# Fitting a nanobody to ferrous iron transport protein A

A surface that mixes charges, exposed backbone and nonpolar patches poses a chemical problem: a binder must cover the nonpolar parts while replacing the hydrogen bonds that buried polar groups once made with water. One such surface, where helices meet loops and strands, was the site chosen on ferrous iron transport protein A from a Chloroflexota bacterium. The binder was a 126-residue nanobody.

Target sequence, possibly a single domain of the protein: MVSLPPELAAKVEHAPNAPVDLIVRVKDDPSAHVHELESLGWIVRRTFSLTPSVAIKGPASASLALANKNWVLAIEEDKPVHTM

Starting nanobody: QVQLVESGGGPVEAGGSLRLSCAASGRTSSIFAMAWFRQAPGKEREFLSVLIWSINETSIADSVKGRFTMSRDPAKITVYLQMNGLKPEDTAVYYCAARLTIYGGSYRDLSAYDDWGQGTQVTVSS

Residues are numbered sequentially along each chain, without an antibody numbering scheme. All structures and binding outcomes here were estimated by computation, and none was measured.

At the start, the nanobody's CDR3 loop lay against the target's helical residues, including His35, Glu38, Ser39 and Ala62. CDR2 covered strand residues such as Pro19, Ile43 and Lys57, and CDR1 supplied Phe32. Each design made one replacement in the binder and was compared with the best design so far.

## Arg108Gln

Arg108Gln raised the binder's predicted affinity. In CDR3, Arg108 had formed a salt bridge with the target's Glu38, whereas the neutral glutamine only grazed that residue. Losing a contact does not by itself explain a gain. One possibility is that the ion pair scarcely repaid the cost of desolvating and ordering a long, charged side chain. Gln108 was carried forward.

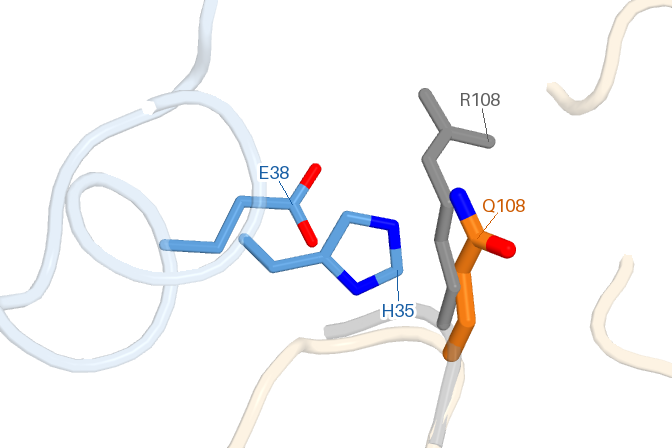
Arg108Gln near the target's His35 and Glu38, with the old side chain in gray, the new one in orange and target residues in blue. The close-ups each come from a single predicted structure, whose polar contacts are dashed; some don't hold up in repeat predictions, and the text doesn't count them.

## Arg99Lys

Predicted affinity for the Arg99Lys variant went down. Arg99, in CDR3, had hydrogen-bonded to the target's backbone at Glu38 and Ser39, but lysine found no stable partner. The binder's Gly104 and Tyr107 also lost backbone hydrogen bonds, although its Thr58 gained one to the target's Arg45. Since the charge was unchanged, arginine's reach and its several hydrogen-bond donors were probably what mattered. Arg99 stayed.

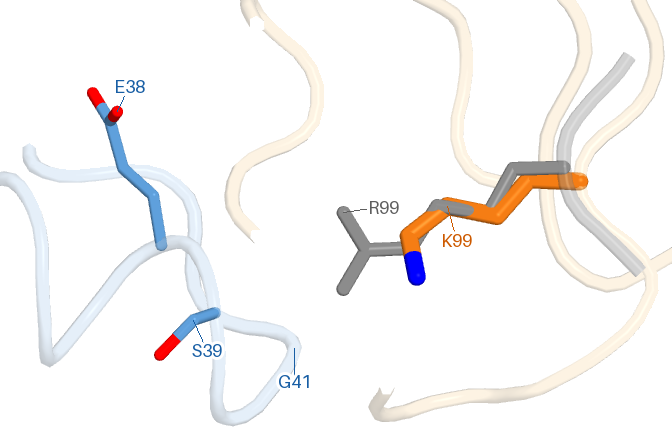
Arg99Lys beside the target's Glu38, Ser39 and Gly41.

## Gly104Pro

For the Gly104Pro variant, the computed strength of binding shrank sharply. Gly104, in CDR3, had shared a backbone-to-backbone hydrogen bond with the target's Ser39, and with proline the complex could not be modelled reliably. Proline lacks an amide hydrogen and restricts backbone angles, either of which could have disrupted that pairing. The replacement was dropped.

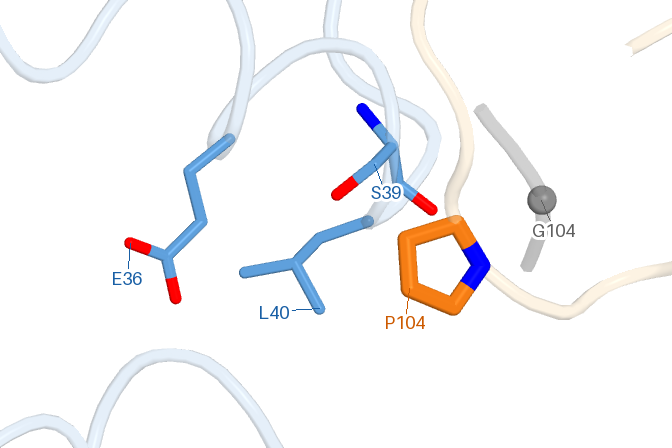
Gly104Pro overlaid on the earlier design's pose, near the target's Glu36, Ser39 and Leu40.

## Gly104Leu

With Gly104Leu, the binder was predicted to hold the target much more loosely. Again no dependable binding arrangement emerged. Leucine keeps its amide hydrogen, so the likelier difficulty was bulk: a backbone close enough to pair with the target's Ser39 may have left no room for a large, branched side chain. Glycine remained in place.

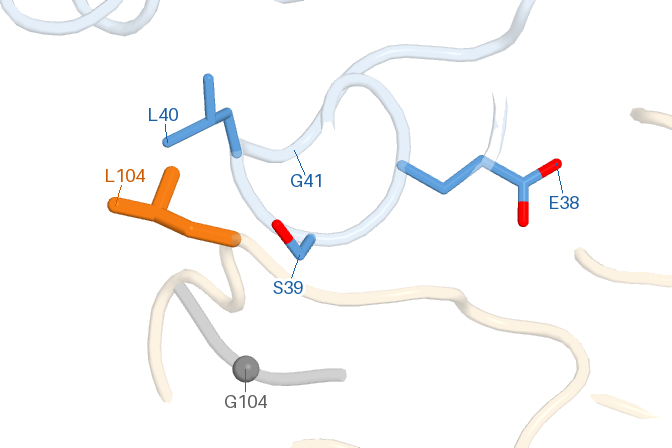
Gly104Leu superimposed on the earlier design's pose, with target residues Glu38 through Gly41.

## Ile55Tyr

Ile55Tyr compromised modelled binding. Ile55, in CDR2, had rested on the target's Pro19, Lys57, Gly58 and Pro59, and tyrosine kept all but Pro59. Elsewhere, the binder's Glu57 gained contact with target Ile43, and its Ile102 with target Pro59. However, Ile102 and Tyr103 left the target's Ala62 and Ala65, and Arg99 lost its bond to target Ser39. The larger ring seems to have shifted the whole nanobody at CDR3's expense, and it was not kept.

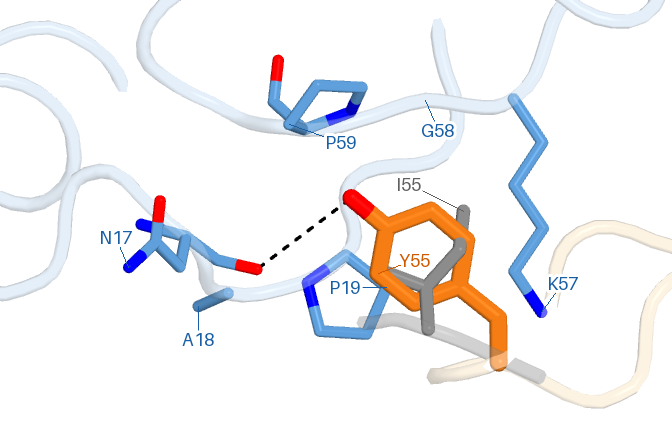
Ile55Tyr among target residues including Pro19, Lys57, Gly58 and Pro59.

## Ser59Ala

Ser59Ala lowered predicted affinity. The binder's Ser59, in CDR2, had packed against the target's Ile43, which alanine hardly reached. Both Arg99 and Tyr107 of the binder also lost hydrogen bonds to the target's Glu38. Although alanine is more hydrophobic than serine, it is also smaller, and the missing hydroxyl may have helped to seat the binder. Serine was retained.

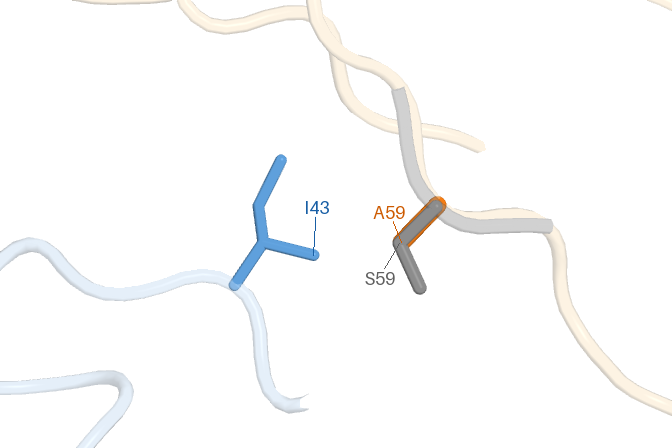
Ser59Ala next to the target's Ile43.

## Ser54Leu

Predicted affinity for the Ser54Leu variant fell. Ser54 sat at the edge of the interface in CDR2, making only glancing contact with the target's Asn17 and Pro59. Leucine brushed Asn17 alone. These faint contacts explain little, though leucine may have added nonpolar surface with nothing to bury it against. The replacement was set aside.

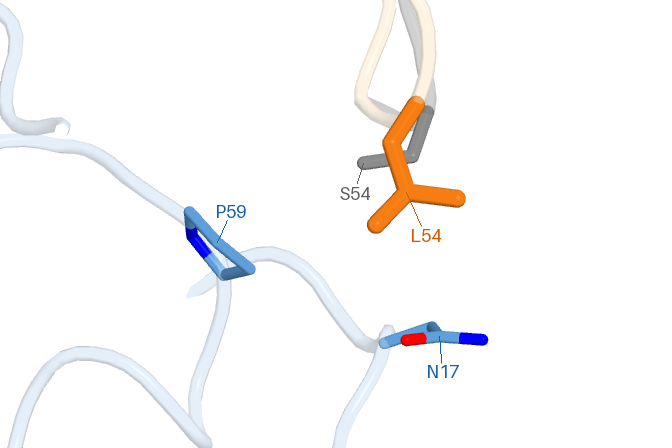
Ser54Leu with the target's Asn17 and Pro59.

## Ser106Asn

For the Ser106Asn variant, computed binding weakened greatly. Ser106, in CDR3, had packed against the target's His35 and hydrogen-bonded to its Glu38, but the asparagine variant could not be placed on the target with confidence. Asparagine can donate hydrogen bonds too, yet its amide is larger and reaches farther than a hydroxyl, which may not have suited the space beside the helix. Ser106 stayed.

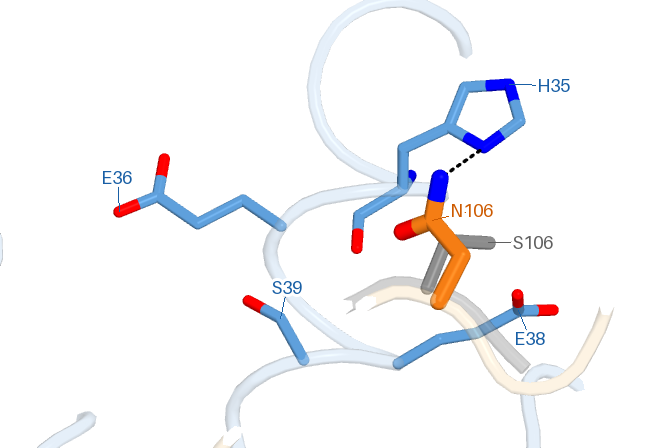
Ser106Asn alongside the target's His35, Glu36, Glu38 and Ser39.

## Ile102Met

Once Ile102Met was introduced, the binder was predicted to bind the target more tightly. Ile102, in CDR3, had packed on the target's Ala62. Methionine kept that contact, reached the target's Ser61 as well, and formed a backbone-to-backbone hydrogen bond with its Gly41. Trading a side chain that branches next to the backbone for a flexible, unbranched one plausibly let the loop settle closer. Met102 joined Gln108 in the best design so far.

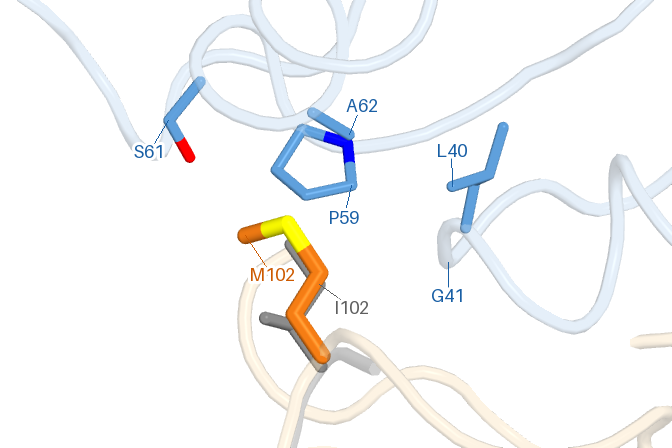
Ile102Met amid the target's Leu40, Gly41, Pro59, Ser61 and Ala62.

## Ile55Leu

With Ile55Leu, modelled binding was impaired. Leucine covered the same target residues as isoleucine, namely Pro19, Gly58 and Pro59, but over in CDR3 Arg99 lost its hydrogen bond to the backbone of target Ser39. The local contacts do not explain the decline. Tyrosine at position 55 had cost the same bond, which suggests that shape here influenced how CDR3 sat. Isoleucine was kept.

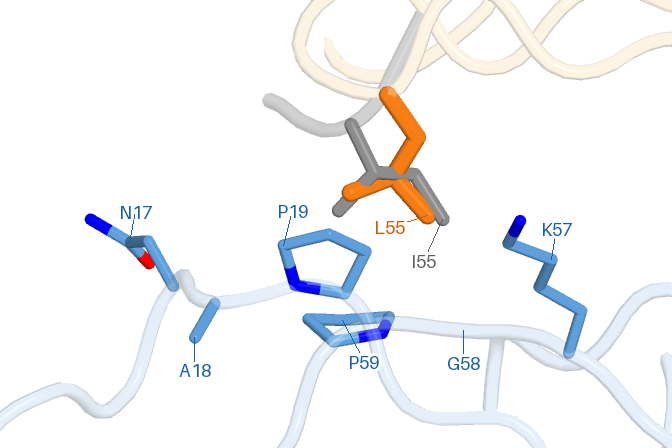
Ile55Leu facing target residues including Pro19, Gly58 and Pro59.

## Tyr107Lys

Tyr107Lys lowered predicted affinity steeply. Tyr107, in CDR3, had packed on the target's Glu38, Gly41 and Trp42. Its backbone had hydrogen-bonded to Glu38, and its side chain to the backbone of Gly41. The lysine variant gave no trustworthy model of the complex. A positive charge might look well matched to glutamate, but a thin, flexible chain probably could not replace a broad ring tipped with a hydroxyl. Tyrosine stayed.

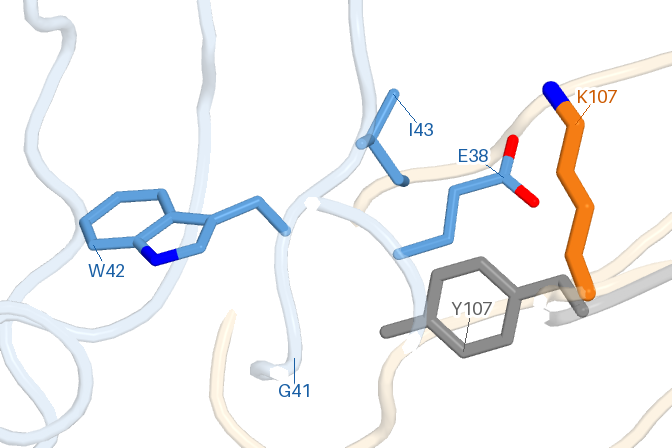
Tyr107Lys laid onto the earlier design's pose, with the target's Glu38, Gly41, Trp42 and Ile43.

## Ile52Gln

Predicted affinity for the Ile52Gln variant dropped a long way. Ile52, in CDR2, had packed against the target's Ile43. Glutamine still did so, and added a hydrogen bond to the backbone of target Gly41. Meanwhile, the binder's Ile55 came away from target Pro59, and its Tyr107 from target Trp42. The new bond apparently could not pay for putting a polar amide into a nonpolar contact and loosening the packing nearby. The replacement was discarded.

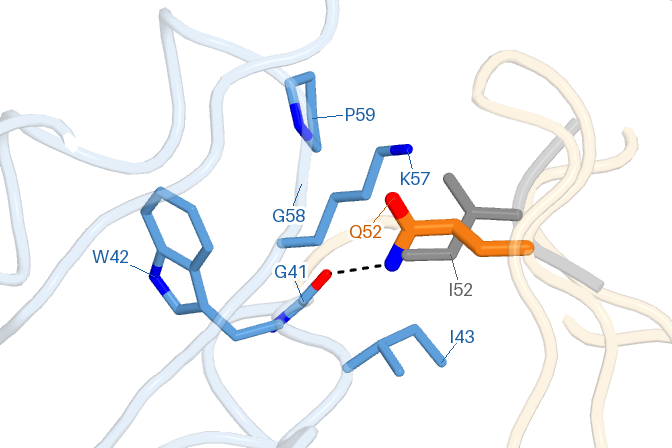
Ile52Gln near target residues including Gly41, Trp42, Ile43 and Pro59.

## Ile52His

For the Ile52His variant, the expected strength of binding was greatly reduced. Where isoleucine had met the target's Ile43, histidine introduced a flat, polar ring, and the binder's placement became uncertain. Together with the glutamine result, this suggested that the position called for a compact aliphatic side chain. Ile52 was retained.

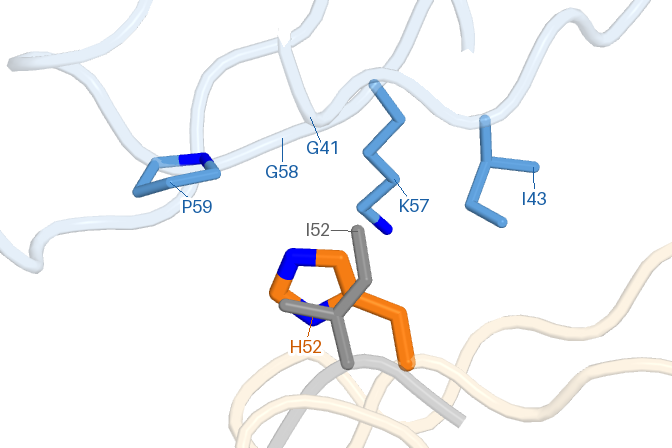
Ile52His with target residues including Gly41, Ile43 and Lys57.

## Tyr107Asn

Carrying Tyr107Asn, the binder was predicted to bind far more loosely. No reliable complex was obtained. Asparagine offers hydrogen-bonding groups, but it was probably too short to reach the backbone of the target's Gly41 as tyrosine had, and too small to cover the target's Glu38 and Trp42 as well. It was not adopted.

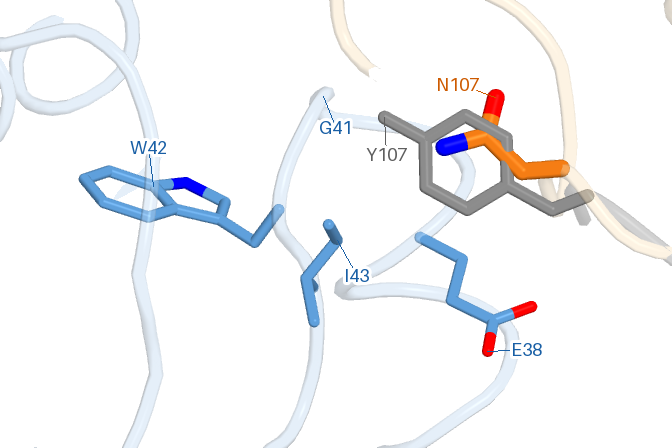
Tyr107Asn overlaid on the earlier design's pose, beside the target's Glu38, Gly41, Trp42 and Ile43.

## Gly104Ser

Gly104Ser improved modelled binding. Serine kept the backbone-to-backbone hydrogen bond with the target's Ser39 and added no new contact, so the contacts leave the gain unexplained. Being less flexible than glycine, it may have steadied the loop while avoiding leucine's bulk and proline's backbone constraints. Ser104 was carried forward with Met102 and Gln108.

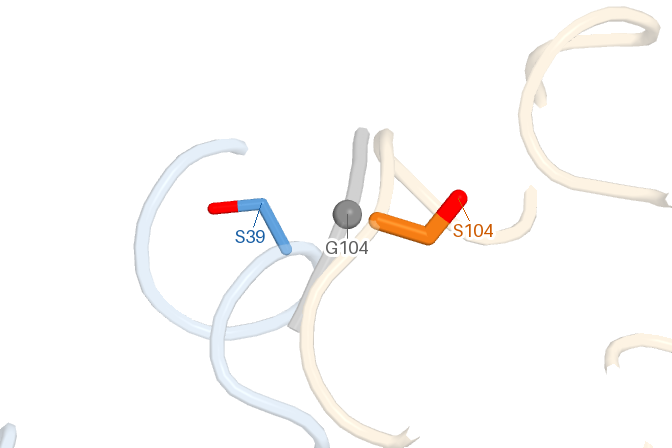
Gly104Ser opposite the target's Ser39.

## Tyr107Val

Tyr107Val cut predicted affinity severely. In the best design so far, Tyr107 made its two hydrogen bonds and lay across the target's Glu38, Gly41, Trp42 and Ile43. With valine, no convincing arrangement was found. Charged, polar and now small nonpolar substitutes had all fared badly, pointing to tyrosine's combination of ring and hydroxyl, although their separate contributions were not tested. Tyr107 remained.

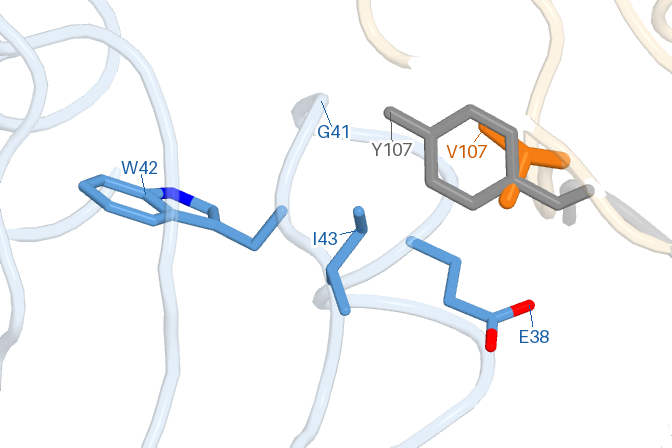
Tyr107Val superimposed on the earlier design's pose, near the target's Glu38, Gly41, Trp42 and Ile43.

## Ile55Asn

Predicted affinity for the Ile55Asn variant went down markedly. The binder's position on the target could no longer be modelled with confidence. Isoleucine had covered the target's Pro19, Gly58 and Pro59, a patch with no polar side chains to satisfy an amide. Asparagine fared worse than leucine or tyrosine had, suggesting that nonpolar character came first here and exact shape second. Ile55 stayed.

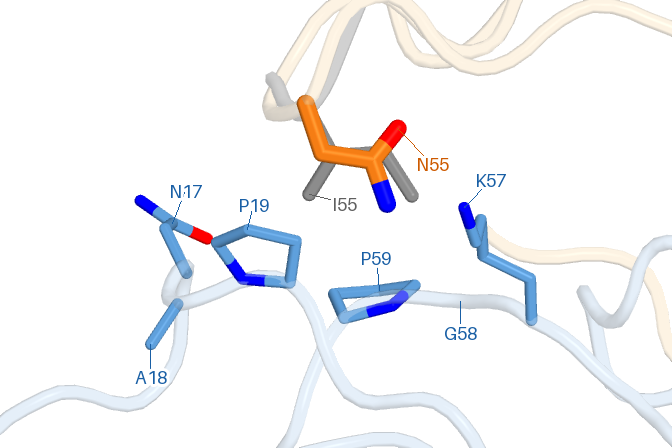
Ile55Asn laid onto the earlier design's pose, among target residues including Pro19, Gly58 and Pro59.

## Tyr103Asn

For the Tyr103Asn variant, the computed strength of binding diminished. Tyr103, in CDR3, had packed against the target's Leu40 and Ala65, whereas asparagine only skimmed the target's Ser39 and Leu40. The smaller, polar side chain presumably left that nonpolar helical surface uncovered. Tyrosine was kept.

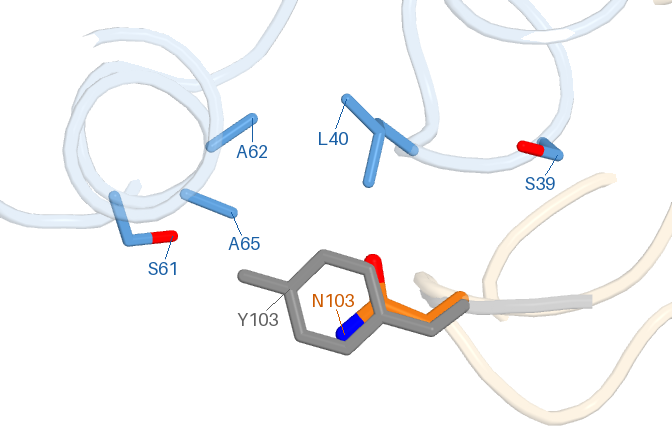
Tyr103Asn with the target's Ser39, Leu40, Ser61, Ala62 and Ala65.

## The resulting design

The best design overall was Ile102Met + Gly104Ser + Arg108Gln, with all three replacements in CDR3. It was predicted to bind far better than the starting nanobody, and its interface was modelled with confidence.

Final nanobody: QVQLVESGGGPVEAGGSLRLSCAASGRTSSIFAMAWFRQAPGKEREFLSVLIWSINETSIADSVKGRFTMSRDPAKITVYLQMNGLKPEDTAVYYCAARLTMYSGSYQDLSAYDDWGQGTQVTVSS

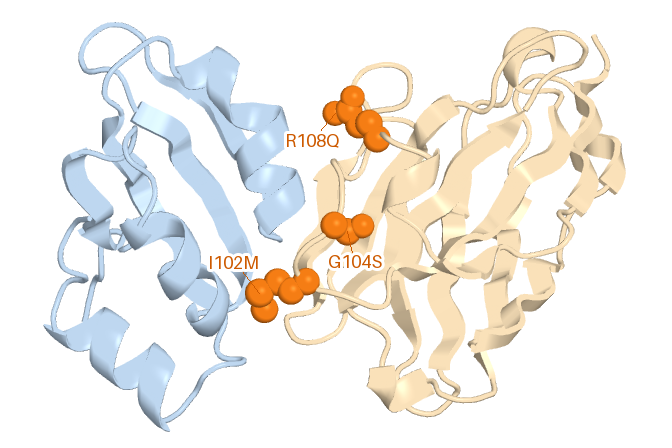
The whole final complex, with the target in pale blue, the binder in pale orange and the side chains that differ from the start as orange spheres.

## What this target wants from a binder

The predictions favored a CDR3 fitted closely to the target's stretch from Glu38 to Ile43, with many of its hydrogen bonds directed at backbone. On the binder, that meant arginine at 99 for the backbone of target Glu38 and Ser39, and tyrosine at 107 for both packing and hydrogen bonding. It also meant small side chains at 104 and 106, with serine the best tried at each. Flexible methionine at 102 and aromatic tyrosine at 103 suited the helical surface around the target's Leu40, Ala62 and Ala65. At 108, neutral glutamine was preferred to a salt-bridging arginine.

In CDR2, the predictions favored isoleucine at binder position 52 against target Ile43, and at 55 against target Pro19, Gly58 and Pro59, with serines at binder positions 54 and 59. The binder's Phe32, Glu57 and Thr58 also contacted the target in the final model, but were never varied.

The changes to avoid, on these predictions, were polar side chains at 52 or 55, proline or bulk at 104, an amide at 106, and the loss of either tyrosine, especially Tyr107. Even the conservative Arg99Lys and Ile55Leu carried a predicted cost, and a new hydrogen bond was no assurance of a gain when the packing around it suffered.